# Substitutions in a nanobody against a Tenacibaculum Knr4/Smi1-like protein

The target, a Knr4/Smi1-like domain-containing protein from Tenacibaculum: MEKLKHLIKVITKDSNCEVFKPNTEISIDRKIPDDLDLFFKLTNGIRLFQNESFGIEIIGKEDFISTNKYLYPKDDIIWEELEGDITNEWFLIAKNPELAQYVSIDLTQQNFGKCYDSYLSTHGEEGMSEIVAHNFTELLWSLYHSKGKGDTWFWNKNDFKKIGDAFD

The starting nanobody: QVQLVESGGGLVQPGGSLRLSCAASGFTVSDYLMYWVRQAPGKGPEWLSHMGPSGKRIKYTDSVKGRFTISRDNAKNTLYLQMNSLKPDDTAVYYCVAEDPDRPGLFYWGQGTQVTVSS

Predicted complex (target, then binder):
Amino acid sequence: MEKLKHLIKVITKDSNCEVFKPNTEISIDRKIPDDLDLFFKLTNGIRLFQNESFGIEIIGKEDFISTNKYLYPKDDIIWEELEGDITNEWFLIAKNPELAQYVSIDLTQQNFGKCYDSYLSTHGEEGMSEIVAHNFTELLWSLYHSKGKGDTWFWNKNDFKKIGDAFD
Amino acid sequence: QVQLVESGGGLVQPGGSLRLSCAASGFTVSDYLMYWVRQAPGKGPEWLSHMGPSGKRIKYTDSVKGRFTISRDNAKNTLYLQMNSLKPDDTAVYYCVAEDPDRPGLFYWGQGTQVTVSS
Repeated sequence: MEKLKHLIKVITKDSNCEVFKPNTEISIDRKIPDDLDLFFKLTNGIRLFQNESFGIEIIGKEDFISTNKYLYPKDDIIWEELEGDITNEWFLIAKNPELAQYVSIDLTQQNFGKCYDSYLSTHGEEGMSEIVAHNFTELLWSLYHSKGKGDTWFWNKNDFKKIGDAFD
Repeated sequence: QVQLVESGGGLVQPGGSLRLSCAASGFTVSDYLMYWVRQAPGKGPEWLSHMGPSGKRIKYTDSVKGRFTISRDNAKNTLYLQMNSLKPDDTAVYYCVAEDPDRPGLFYWGQGTQVTVSS
């Protein structure tokens, strides 16, 4: 918790980033990890390195929904095939829609707080849903220290410790 | 060598149907991200549909949703596009496109097949 508070203070002073003020008008109607709950008490999202090639937005409360619903809002037929699917418990936490690149946070009891690569074309696919952080604080730390200088991803995949796949 | 060969295009009347095929070689279609893309005369490419490796995550652009169906036959290593209720605006060259999930943003294109919808 203190690591997250310190990191937010550092990011707030970075002229290449923008930390949005907290939104008290929206409440999250489910249990979330303690560090993410603190994050939403201190901010309503962060723009990281918007002027860099691979800048990324950490979402505010208004976009904190299932990544499935965020990516496929117009595809009701797909929702019938996803009924009861475990990936419905994966919520959007970071995005760069221009590069179709997204990150999810897992709200299942078993994997609570793990963060996954949710690139549009591979989101929810077994073997292609790489774990990119053990928790939100670690994710934010890694994204900030990438400085928006990734390669074909909004971070360099070699900058993150490989942990495994969401389905392992 | 990754190769994609489209077939099944042709001339069809409005309201008709066609089924496009894309024979793939040099890779397994269920390991790749598969797409159908079309390009009408004087226009940029339009990405119509994609299918993820599992075959369960399928997306369509609004202009074809409900009319076009992407599918595949893994035993034949072949991707399909079933096109129903065809309109003159569907006249285009249709391309099968593959993306290696380990190299996102790198696309392999077929040669294309012409679809012409005219009375």

The site combined the target's loop residues Y119 to M128 with a partly helical stretch from N68 to T87. The nanobody's CDR2 reached both regions, while CDR1 and CDR3 met mainly the loop. Residues are numbered sequentially along each chain, without an antibody numbering scheme. All structures and binding outcomes here were predicted by computation, not measured.

## S54R/I58E

S54R/I58E ranked lower than the starting design. In CDR2, S54 had hydrogen-bonded to target E125 through both backbone and side chain, while I58 only grazed target D75 and I78. The variant had no reliable pose. Arginine might have complemented E125 in charge, but was perhaps too long to replace serine.

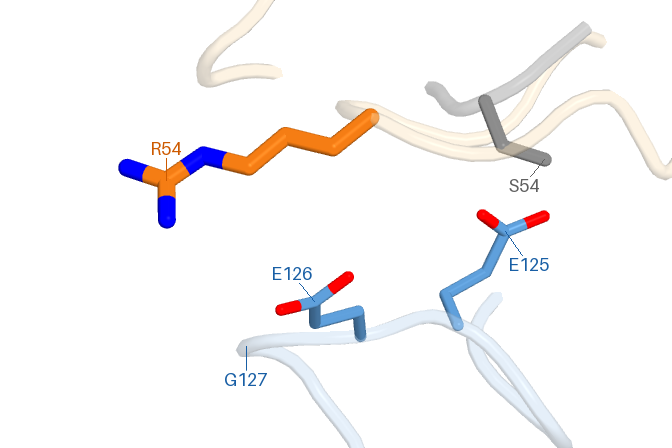
S54R beside target E125, E126 and G127, with the old side chain gray, the new one orange and target residues blue. Here and below, any dashes link polar atoms that lie close in one sampled model; a bond that most other predictions lack is treated as absent in the text.

## L33T/P53N/R57N

This variant also ranked below the start. L33 in CDR1 had rested against target S121 and T122, and P53 against target E125 and M128. R57 had hydrogen-bonded to target N68, T87 and the H123 backbone. No dependable pose emerged, possibly because the polar replacements sacrificed both nonpolar contact and arginine's reach.

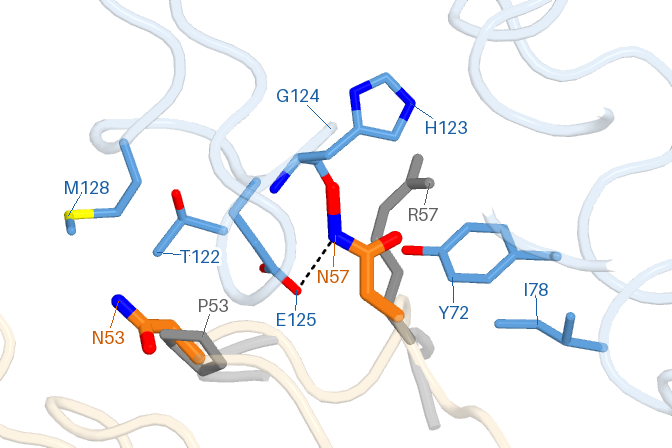
R57N and P53N with target Y72, H123, G124, E125 and M128.

## G52D/I58R

G52D/I58R ranked far lower than the start and could not be placed with confidence. Both CDR2 residues had touched the target only lightly. G52, however, lay near target E125, where an aspartate could have brought crowding and charge repulsion.

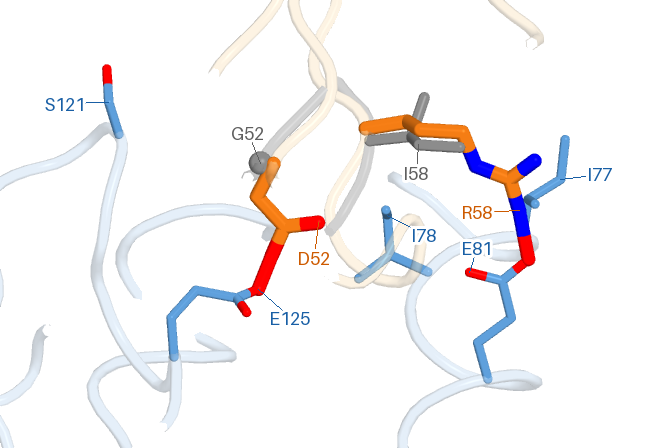
I58R and G52D with target I77, I78, E81, S121 and E125.

## L33F/R57Y

L33F/R57Y ranked higher and became the current lead. F33 kept the contact with target S121 but lost T122. Y57 preserved the hydrogen bonds to target N68 and T87 and the contact with H123 and G124, gave up the bond to the H123 backbone, and added packing against target Y72 and L82. Tyrosine plausibly suited this mixed surface by offering a broad ring with a polar tip.

Next door, binder K56 gained contact with target L82, a salt bridge to D85 and a hydrogen bond to the G124 backbone. Binder K59 lost its bond to the target L71 backbone. Neither substitution was tested alone, so the credit belonged to the pair.

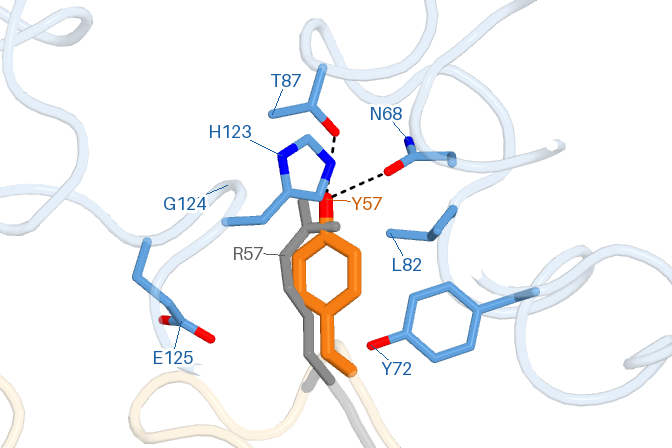
R57Y among target N68, Y72, L82, T87, H123 and G124.

## G52D/S54N

Against the new lead, G52D/S54N ranked far lower, with no trustworthy pose. Both positions faced target E125. Asparagine can donate hydrogen bonds, but may not have matched serine's geometry, and the aspartate again put one acid near another.

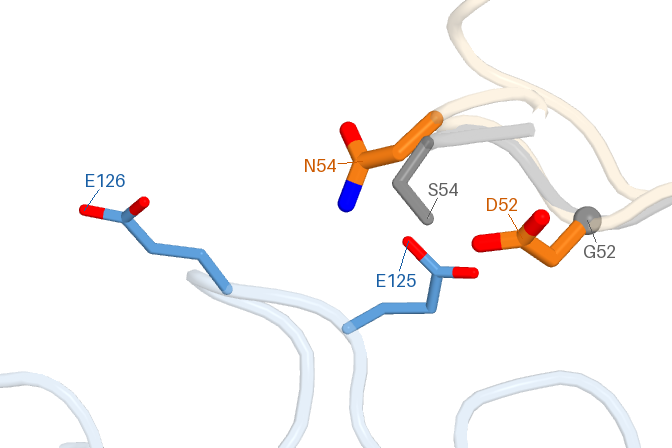
S54N and G52D near target E125 and E126, with the variant laid onto the earlier design's pose.

## E99D

E99D ranked higher and was carried forward. In CDR3, E99 had hydrogen-bonded to target Y119. D99 kept that bond and also contacted and hydrogen-bonded to target S121, while binder K59 picked up contact with target D76. With the charge unchanged, the likely benefit was a shorter side chain that positioned the carboxylate for both partners.

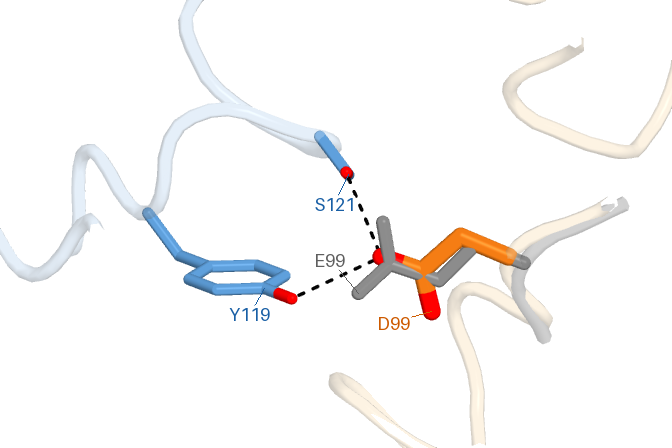
E99D with target Y119 and S121.

## F33T/Y35L/S54R

This combination ranked far below the current lead, and its placement was uncertain. It removed the CDR1 rings of F33, which lay against target S121, and Y35, which brushed target L120 and S121. It also replaced the serine bonded to target E125. Any of these changes could have been responsible.

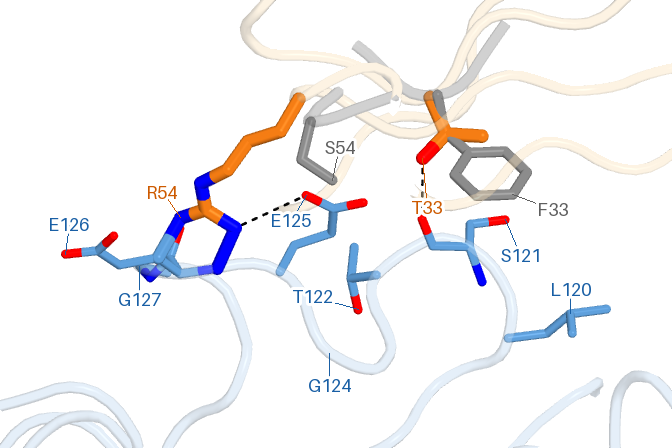
S54R and F33T with target L120, S121, T122 and E125.

## K56Y/P101Y

A far lower ranking followed K56Y/P101Y, which yielded no convincing pose. Tyrosine could not reproduce the salt bridge from K56 to target D85. In CDR3, it replaced the compact proline that had rested on target M128, perhaps altering the loop's shape too.

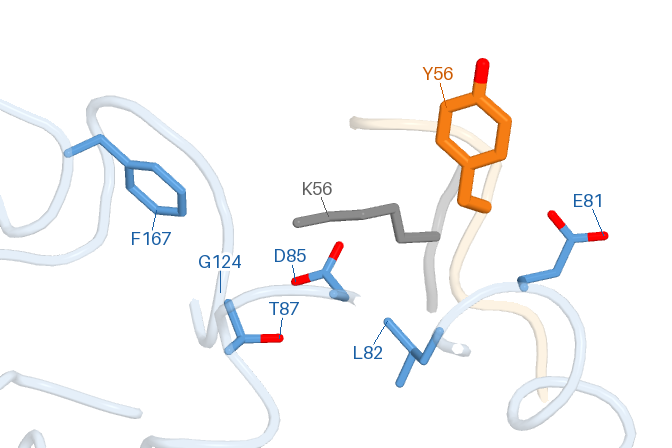
K56Y near target L82, D85 and G124, with the variant laid onto the earlier design's pose.

## F33R/S54E/Y57D

F33R/S54E/Y57D ranked far lower and lacked a reliable pose. Charges replaced the rings that had met target S121 and the Y72/L82 surface. Where binder S54 had bonded to target E125, a glutamate would probably have repelled it.

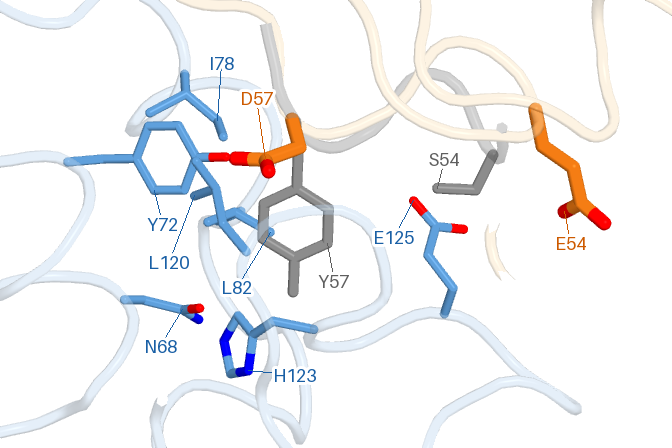
Y57D and S54E with target Y72, L82, H123 and E125, with the variant laid onto the earlier design's pose.

## P53E/G105I

The P53E/G105I variant fell far below the lead, with no settled placement. P53 had lain against target E125 and M128, an unpromising setting for an acid. G105 in CDR3 had made a backbone hydrogen bond to target Y119, which a branched side chain might have disturbed.

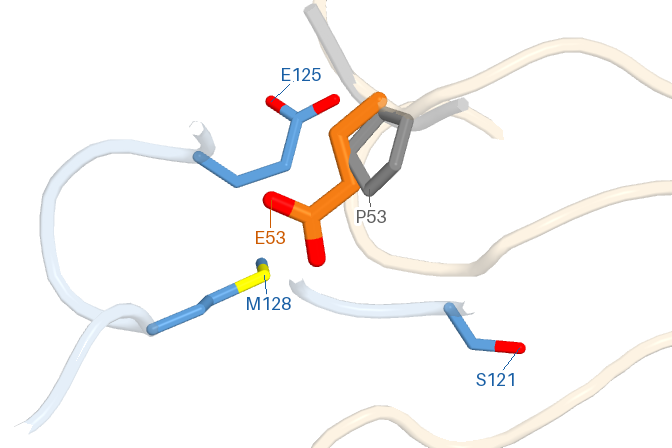
P53E near target S121, E125 and M128, with the variant laid onto the earlier design's pose.

## Y35Q/S54N

Y35Q/S54N ranked far lower, and its pose was unresolved. Binder Y35 had made only light contact with target L120 and S121, so the bonds from S54 to target E125 were the more obvious thing at risk. A structural role for Y35 remained possible.

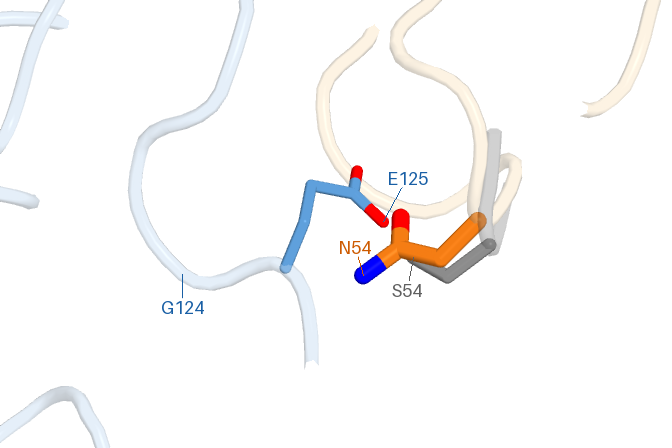
S54N beside target G124 and E125.

## G52P

On its own, G52P ranked far lower and left no credible pose. The glycine's faint contact with target E125 did little to explain this. Together with the aspartate variants, the result suggested that CDR2 needed glycine's small size or backbone freedom here.

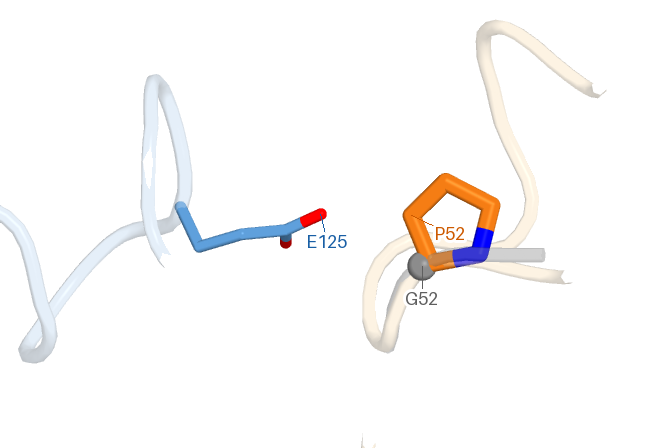
G52P near target E125, with the variant laid onto the earlier design's pose.

## Y57R/D99S

Y57R/D99S ranked far below the lead and could not be confidently positioned. It removed the ring lying against target Y72 and L82, along with the carboxylate bonded to target Y119 and S121. R57 had supported a pose in the starting design, so losing the acid may have mattered, though this was not isolated.

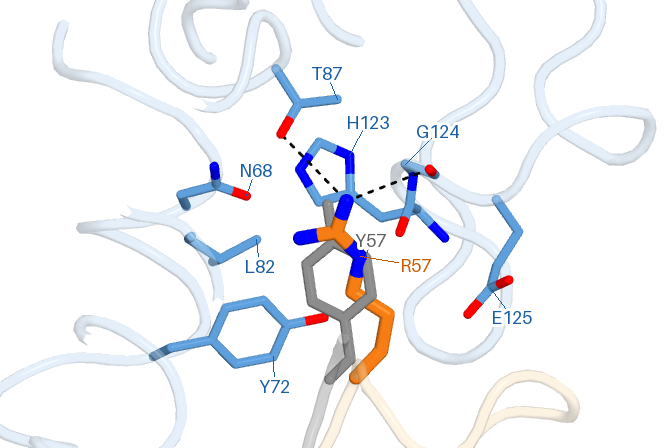
Y57R with target N68, Y72, L82, T87 and H123.

## H50I/K56T/P104W

These substitutions ranked far lower, without a dependable pose. In the lead, H50 in CDR2 touched and hydrogen-bonded to target Y72, K56 paired with target D85, and P104 in CDR3 sat against target Y119. Isoleucine could not make that side-chain bond, threonine lacked the charge, and tryptophan may have been too bulky.

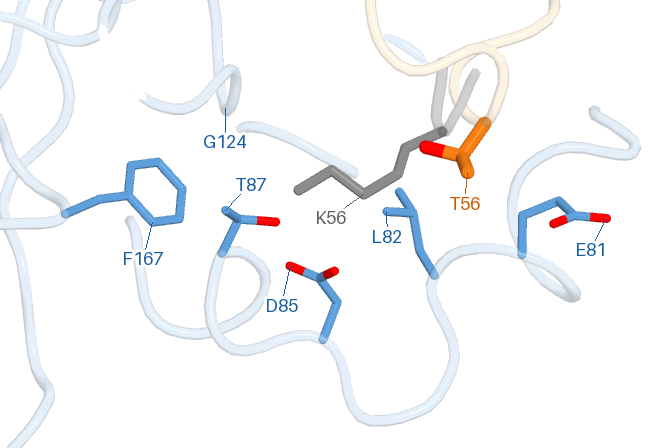
K56T with target L82, D85, T87 and G124.

## I58E/P104Y

I58E/P104Y likewise ranked far lower, with no clear pose. Binder I58 had skimmed target Y72, I77 and I78, a largely nonpolar patch unlikely to welcome a charge. Tyrosine at 104 may also have distorted the CDR3 turn against target Y119.

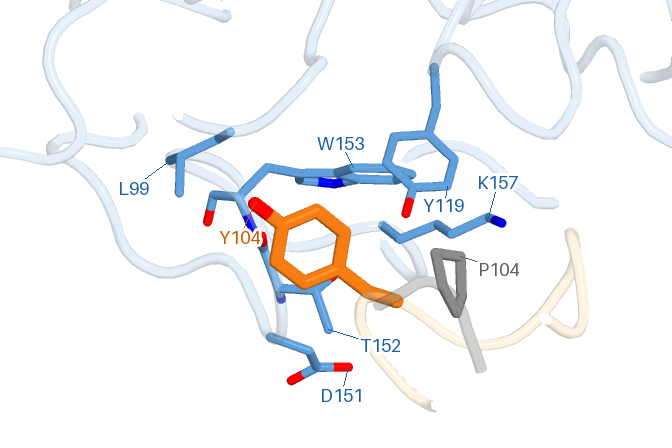
P104Y near target Y119, T152 and W153, with the variant laid onto the earlier design's pose.

## Y57L

The single substitution Y57L ranked far lower and gave no reliable pose. Leucine was nonpolar enough for target Y72 and L82, but lacked tyrosine's flat ring and its hydrogen bond to target T87. Since arginine had also reached T87, length and a polar tip appeared to matter here.

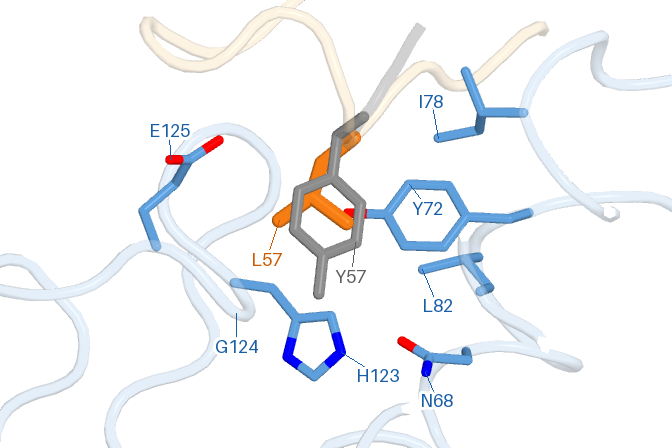
Y57L with target N68, Y72, I78, L82 and H123.

## V29L/P53V/L106E

V29L/P53V/L106E ranked higher and took over as the lead. V53 kept the contact with target M128 and traded packing against target E125 for a backbone hydrogen bond to it. Unlike proline, valine has a backbone NH to donate, and unlike the asparagine and glutamate tried earlier, it is nonpolar. Binder K59 lost its contact with target D76.

Positions 29 in CDR1 and 106 in CDR3 had no steady target contact before or after. P53V therefore offered the most visible explanation, but indirect effects from the other two could not be excluded.

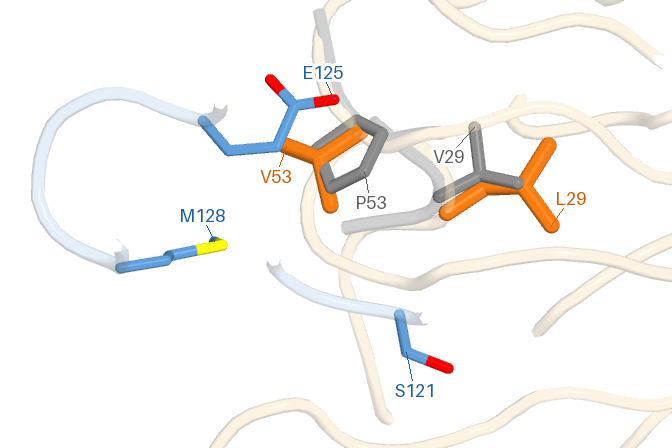
P53V and V29L, with target S121, E125 and M128.

## The resulting design

The best design carried V29L/L33F/P53V/R57Y/E99D/L106E. It ranked far higher than the start, and its predicted interface was moderately confident.

Its sequence: QVQLVESGGGLVQPGGSLRLSCAASGFTLSDYFMYWVRQAPGKGPEWLSHMGVSGKYIKYTDSVKGRFTISRDNAKNTLYLQMNSLKPDDTAVYYCVADDPDRPGEFYWGQGTQVTVSS

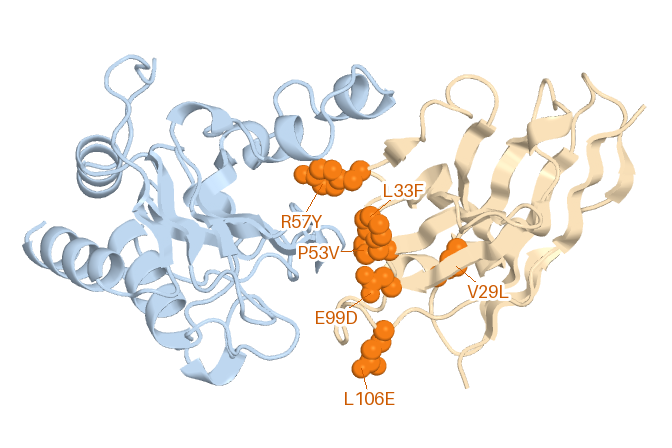
The final complex, with the target pale blue, the binder pale orange and side chains that differ from the start as orange spheres.

## What this target wants from a binder

The predictions favored an interface built around CDR2. Tyrosine at binder position 57 spanned target Y72, I78, L82, H123 and G124 and hydrogen-bonded to T87, while lysine at 56 paired with target D85. Glycine at 52, a small nonpolar residue with a free backbone NH at 53, and serine at 54 suited the surface around target E125 and M128. Binder H50 and K59 engaged target Y72, and framework D62 formed a salt bridge with target K74.

Along the target's Y119 to S121 stretch, the predictions favored aspartate at binder position 99 and, in combination with Y57, phenylalanine at 33. Compact CDR3 residues completed the fit: P101 against target M128, P104 against target Y119 and W153, and G105 bonded to Y119.

The clearest changes to avoid were proline at 52 and leucine at 57, each tested alone. Evidence from combined substitutions also argued against acids at 52 to 54, replacing S54 or K56, charges at 58, and bulky residues at 101, 104 or 105.